The starting design is an 87-residue helical minibinder that rests its second and third helices against the target, a (2Fe-2S) ferredoxin domain-containing protein from Acidobacteriota.

Target sequence: MSKLRKLSAHVLVCNHITCLRRGGKASAKTLKRALKDRDLSAQVLVTKVKCLDQCGRGPVMVVYPDGVWYGGVDEETARAIVREHLEEGHAVEKRVLHDMRDGEKK

Starting design: DHVSAAEANRRIDAARAFIADVEAWVRRERRTTPRQRREFREYFVFMREFLREFKREVDRGENVDDDAENIEMLMDQVEDLMAEVLS

The binder's Tyr43, Phe46 and Leu74 cover a nonpolar patch formed by the target's Ile17 and Leu20, and Phe50 lies against target Lys25. Along helix 3, binder Asn70, Met73 and Gln77 meet the loop around target Asn15 and the strand carrying target Lys48. Around these, the binder's Glu57, Asp66, Asp67, Glu69 and Asp80 form salt bridges with target lysines. All structures and binding effects described here are model predictions, so experiments could show something different.

## Step 1: R60A

The modeled substitution is R60A, and it appears to leave binding essentially unaffected. Neither Arg60, in binder helix 2, nor the alanine replacing it keeps a lasting contact with the target. Binder Glu42 comes to rest against target Arg21 in this model, with no evident benefit. The starting design remains the running best.

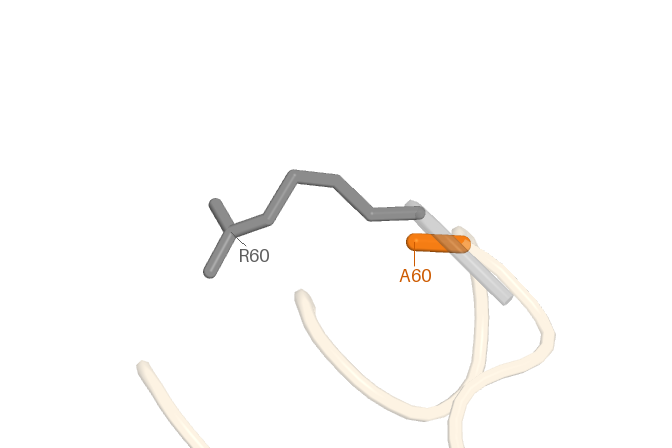
Close-up of R60A, with the old side chain in gray and the new one in orange; target residues, blue in these close-ups, are too distant to be drawn here. Here and below, any dashes link polar atoms that lie close in one sampled model; some don't hold up in repeat predictions, and the text doesn't count them.

## Step 2: R52A

Predicted binding strength for the R52A variant seems about level with the running best. This helix 2 position does not engage the target with either side chain, so removing the arginine probably costs the interface nothing. Arg52 is retained.

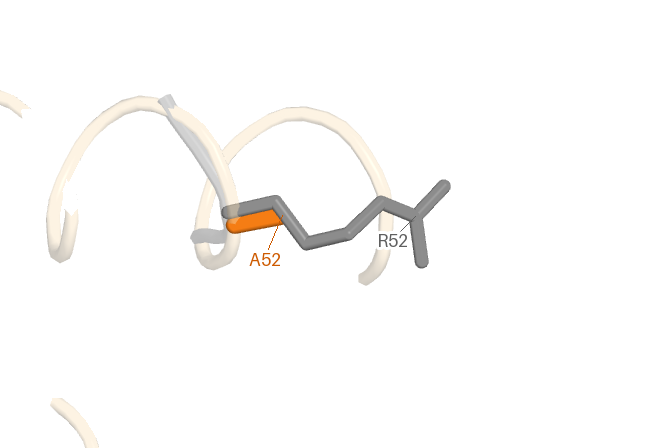
Close-up of R52A, with no target residue near enough to draw.

## Step 3: D59E

With D59E, the binder is expected to bind about as tightly as the running best. Glutamate extends the acidic side chain by a methylene group, but like the aspartate it finds no stable partner on the target from this part of helix 2. Asp59 stays.

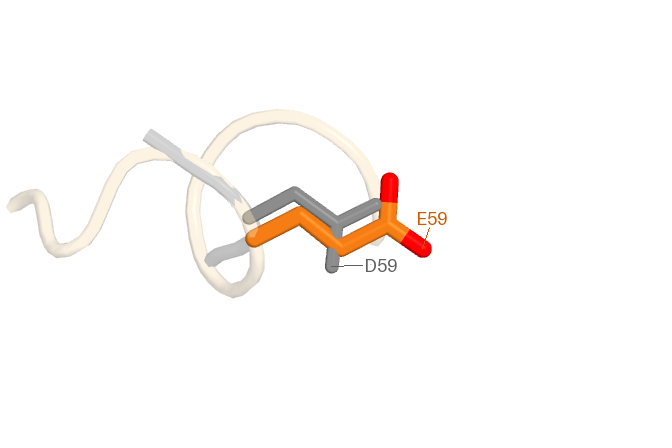
Close-up of D59E, with no target residue in range.

## Step 4: L74A

The substitution modeled here is L74A, and it appears to impair binding severely. Leu74, in binder helix 3, sits against target Ile17 and Leu20. With alanine, the binder cannot be placed reliably on the target, so no new contacts can be described. A methyl group is probably too small to cover this nonpolar patch, and Leu74 is kept.

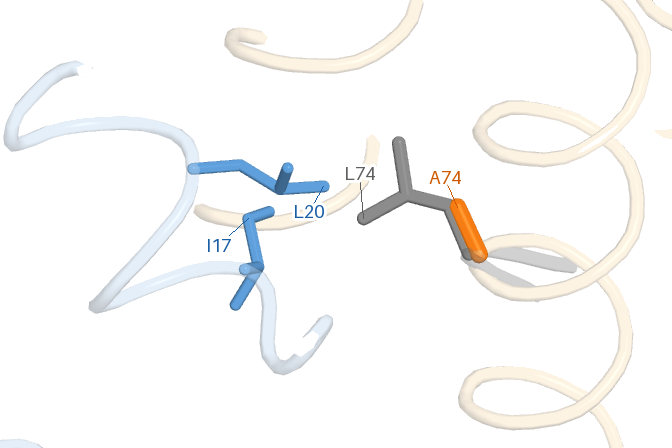
Close-up of L74A with target Ile17 and Leu20.

## Step 5: L74I

Predicted binding for the L74I variant seems weaker than for the running best. Isoleucine still meets target Leu20 but loses the leucine's contact with Ile17. The two side chains are the same size, so shape is the likely cause: isoleucine branches nearer the backbone and puts less bulk at its tip. Leu74 stays.

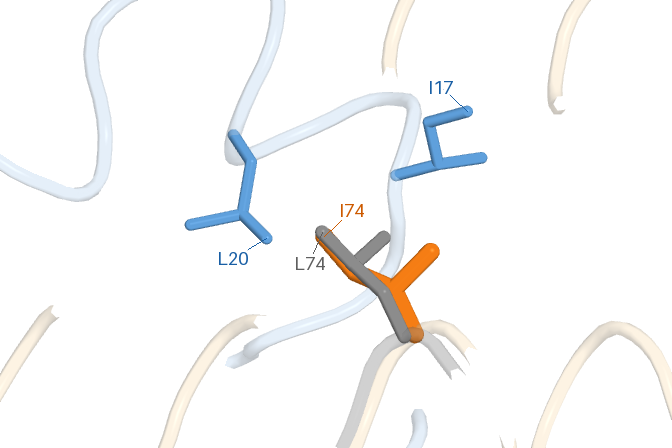
Close-up of L74I with target Ile17 and Leu20.

## Step 6: F50Y

With F50Y, the binder is expected to bind more tightly. The aromatic ring in helix 2 lies against target Lys25 both before and after, so the contacts alone do not explain the gain. Tyrosine may suit this charged neighborhood because it keeps a flat face for the lysine chain while adding a polar hydroxyl at the edge. The F50Y variant becomes the running best.

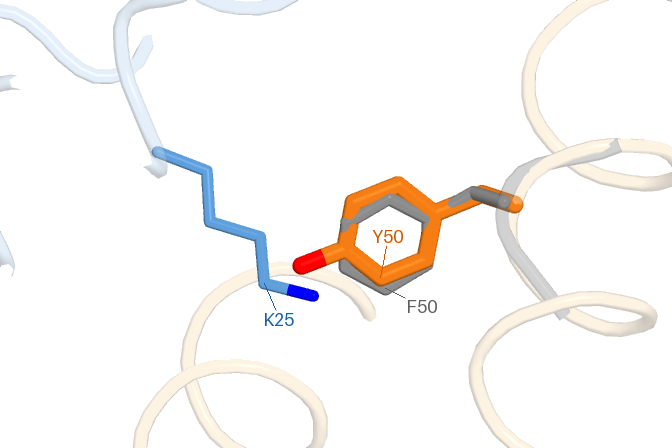
Close-up of F50Y with target Lys25.

## Step 7: E42D

In this case E42D is modeled, and it appears to impair binding. Glu42, in binder helix 2, only grazes target Ile17 and Arg21 in the running best, and Asp42 does the same. The contacts therefore offer no explanation, although aspartate's lower preference for helices could contribute. Glu42 is retained.

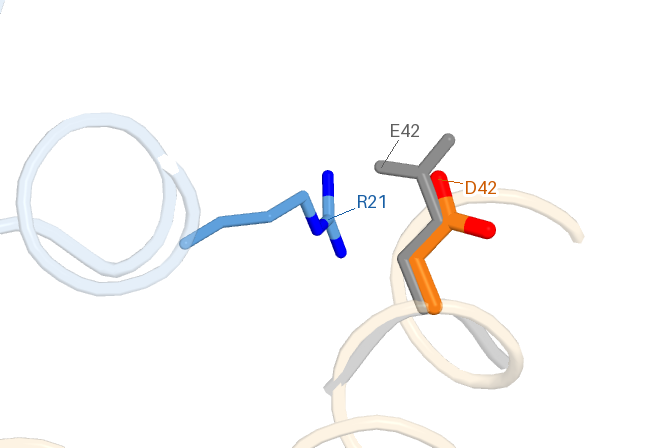
Close-up of E42D with target Arg21.

## Step 8: Y50N

Binding strength for the Y50N variant is predicted to be lower than for the running best. Binder Tyr50 rests against target Lys25, whereas the shorter asparagine has no lasting hold on the target. Polarity alone thus seems insufficient, and the position probably needs the reach and surface that both phenylalanine and tyrosine supply. Tyr50 stays.

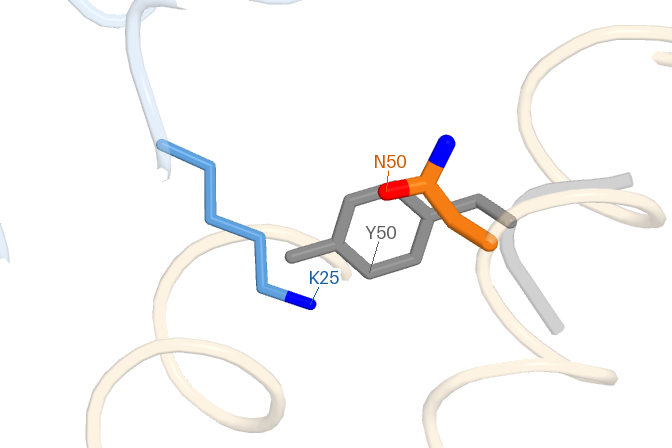
Close-up of Y50N with target Lys25.

## Step 9: N70D

With N70D, the binder is expected to bind more tightly. Asn70, in helix 3, hydrogen bonds to target Asn15 and Lys48. Aspartate, nearly identical in shape, keeps the bond to Asn15 and turns the Lys48 contact into a salt bridge. Binder Glu69 loses its own salt bridge to that lysine, which suggests that position 70 is the better place for its charged partner. The running best is now F50Y/N70D.

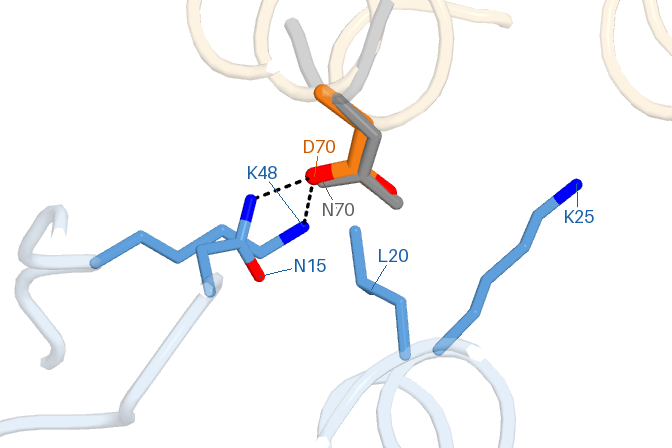
Close-up of N70D with target Asn15, Leu20, Lys25 and Lys48.

## Step 10: T32A

The modeled change is T32A, and it appears to make little difference to binding. Position 32 lies in a binder loop, where neither threonine nor alanine engages the target. Binder Glu42 lies more closely against target Arg21 in this model, without apparent benefit. The substitution is not carried forward.

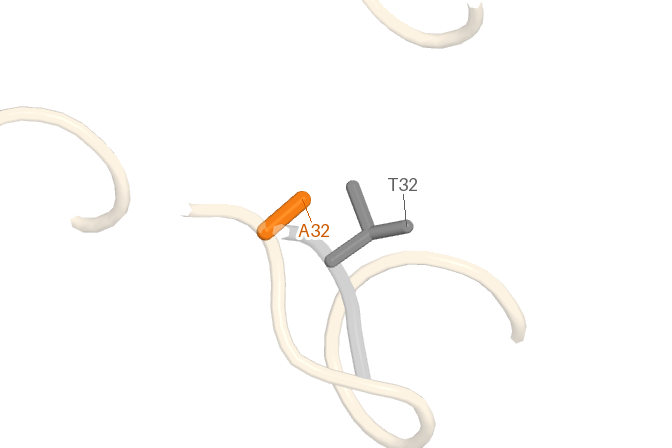
Close-up of T32A, with no target residue close enough to show.

## Step 11: E42G

Computed binding strength for the E42G variant seems roughly level with the running best. In the current design, binder Glu42 forms a salt bridge with target Arg21, and glycine replaces it with a hydrogen bond from its backbone. The salt bridge therefore looks dispensable. Glycine is also poor in helices, so neither lost reach nor helix preference readily explains the earlier aspartate result, which came before N70D. Glu42 stays.

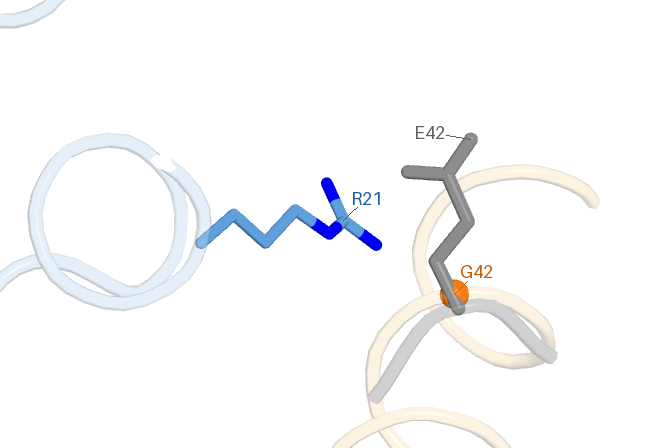
Close-up of E42G with target Arg21.

## Step 12: L74V

With L74V, the binder is expected to bind less tightly. Valine loses target Ile17 and only brushes Leu20, whereas leucine sits against both. Together with the alanine and isoleucine results, this suggests that the patch needs a nonpolar side chain with its bulk well out from helix 3. Leu74 is kept.

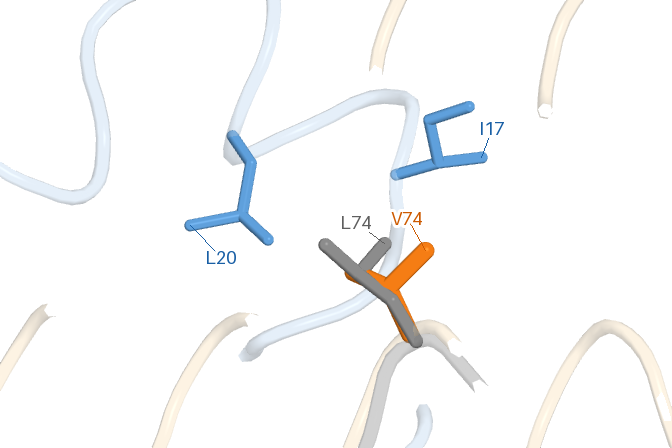
Close-up of L74V with target Ile17 and Leu20.

## Step 13: D13A

Here D13A is modeled, and it appears to leave binding much as it was. Asp13 belongs to binder helix 1, outside the binding face, and neither it nor alanine holds any contact with the target. The running best is unchanged.

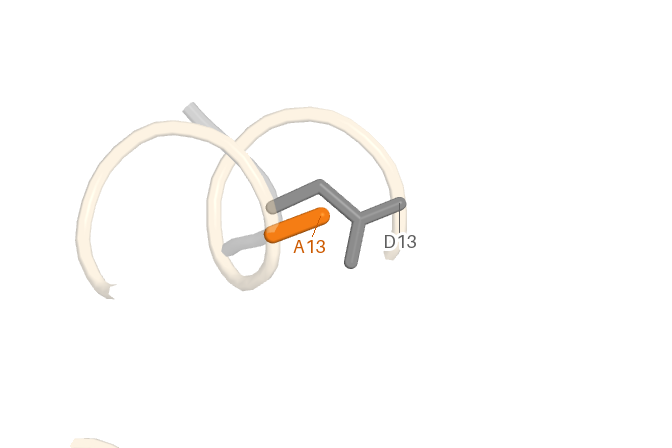
Close-up of D13A, with no target residue nearby to draw.

## Step 14: D66K

Predicted binding strength for the D66K variant seems far lower than for the running best. Asp66, in binder helix 3, forms salt bridges with target Lys32 and Lys48. Lysine loses both and keeps only a glancing contact with Lys48. The reversal puts a positive charge beside a cluster of target lysines, so repulsion probably adds to the loss of attraction. Asp66 is retained.

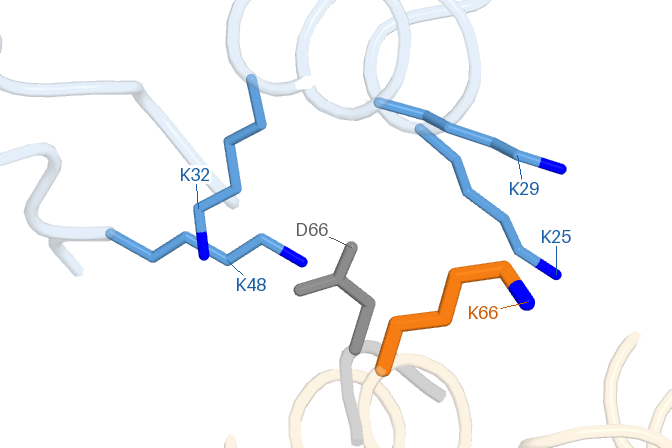
Close-up of D66K with target Lys25, Lys29, Lys32 and Lys48.

## Step 15: D76N

With D76N, the binder is expected to bind about as tightly as the running best. Asp76, in helix 3, makes only marginal contact with target Lys50. Asparagine loses that contact, and binder Gln77 also stops resting against Lys50. A charge so loosely engaged probably contributes little, and the substitution is not adopted.

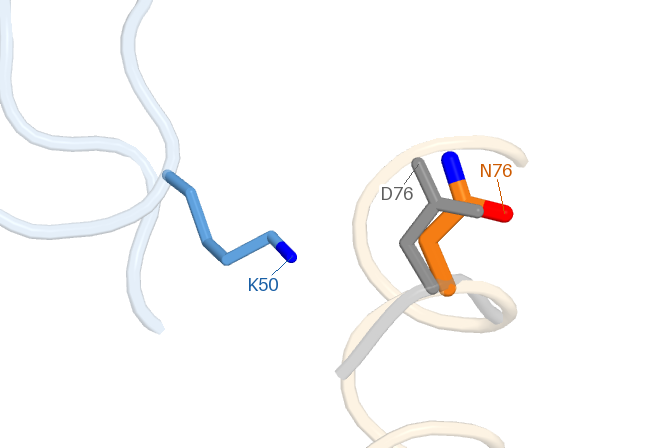
Close-up of D76N with target Lys50.

## Step 16: F46D

The substitution modeled is F46D, and it appears to impair binding greatly. Phe46, in binder helix 2, lies across target Ile17, Leu20 and Arg21. Aspartate still touches Ile17 and Arg21, and gains a salt bridge to the arginine, but loses Leu20. Contacts shift elsewhere too: binder Met73 gains target Lys50, while binder Glu69 and Gln77 no longer rest against Lys48 and Lys50, respectively. The new salt bridge probably cannot make up for replacing a large ring with a charge on the nonpolar patch. Phe46 stays.

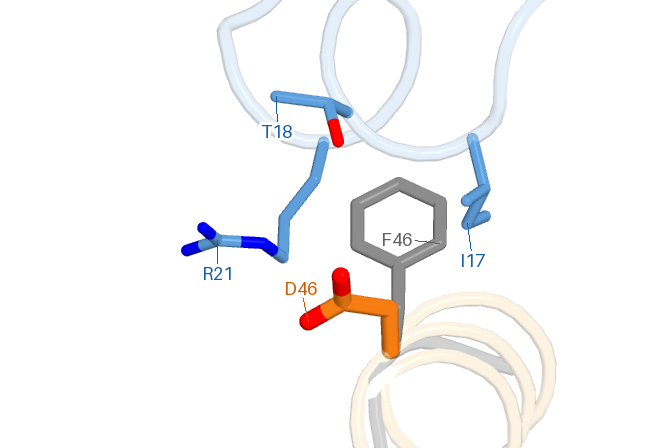
Close-up of F46D, with the old binder laid onto the new pose and target Ile17, Thr18 and Arg21 drawn.

## The final design and what the target favors

The best design overall is F50Y/N70D. It is predicted to bind far more tightly than the starting design, and its interface is modeled with confidence.

Final design: DHVSAAEANRRIDAARAFIADVEAWVRRERRTTPRQRREFREYFVFMREYLREFKREVDRGENVDDDAEDIEMLMDQVEDLMAEVLS

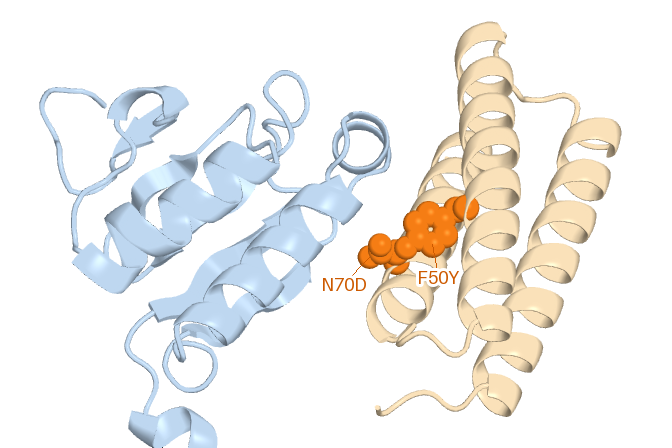
The final complex, with the target in pale blue, the binder in pale orange and the side chains that differ from the start as orange spheres.

The predictions favor a binder that covers target Ile17 and Leu20 with large nonpolar side chains, here Phe46 and Leu74, and meets the neighboring lysines with acids. Binder Asp66 pairs with target Lys32 and Lys48, and Asp70 pairs with Lys48 while hydrogen bonding to Asn15. Against target Lys25 they favor an aromatic ring at binder position 50, with tyrosine ahead of phenylalanine.

Other binder contacts persist but are untested by substitution. Tyr43 rests on target Ile17, Glu69 on Lys48, and Met73 on Asn15, Lys48 and Val49. Gln77 hydrogen bonds to the backbone of Asn15 and Ile17, Glu57 and Asp67 pair with Lys25, and Asp80 pairs with Lys50.

The substitutions tried at binder positions 13, 32, 52, 59, 60 and 76 make little predicted difference. The predictions argue against a smaller or beta-branched residue at position 74, a short polar one at 50, a positive charge at 66, and aspartate at 42 or 46, even though at 46 it gains a salt bridge.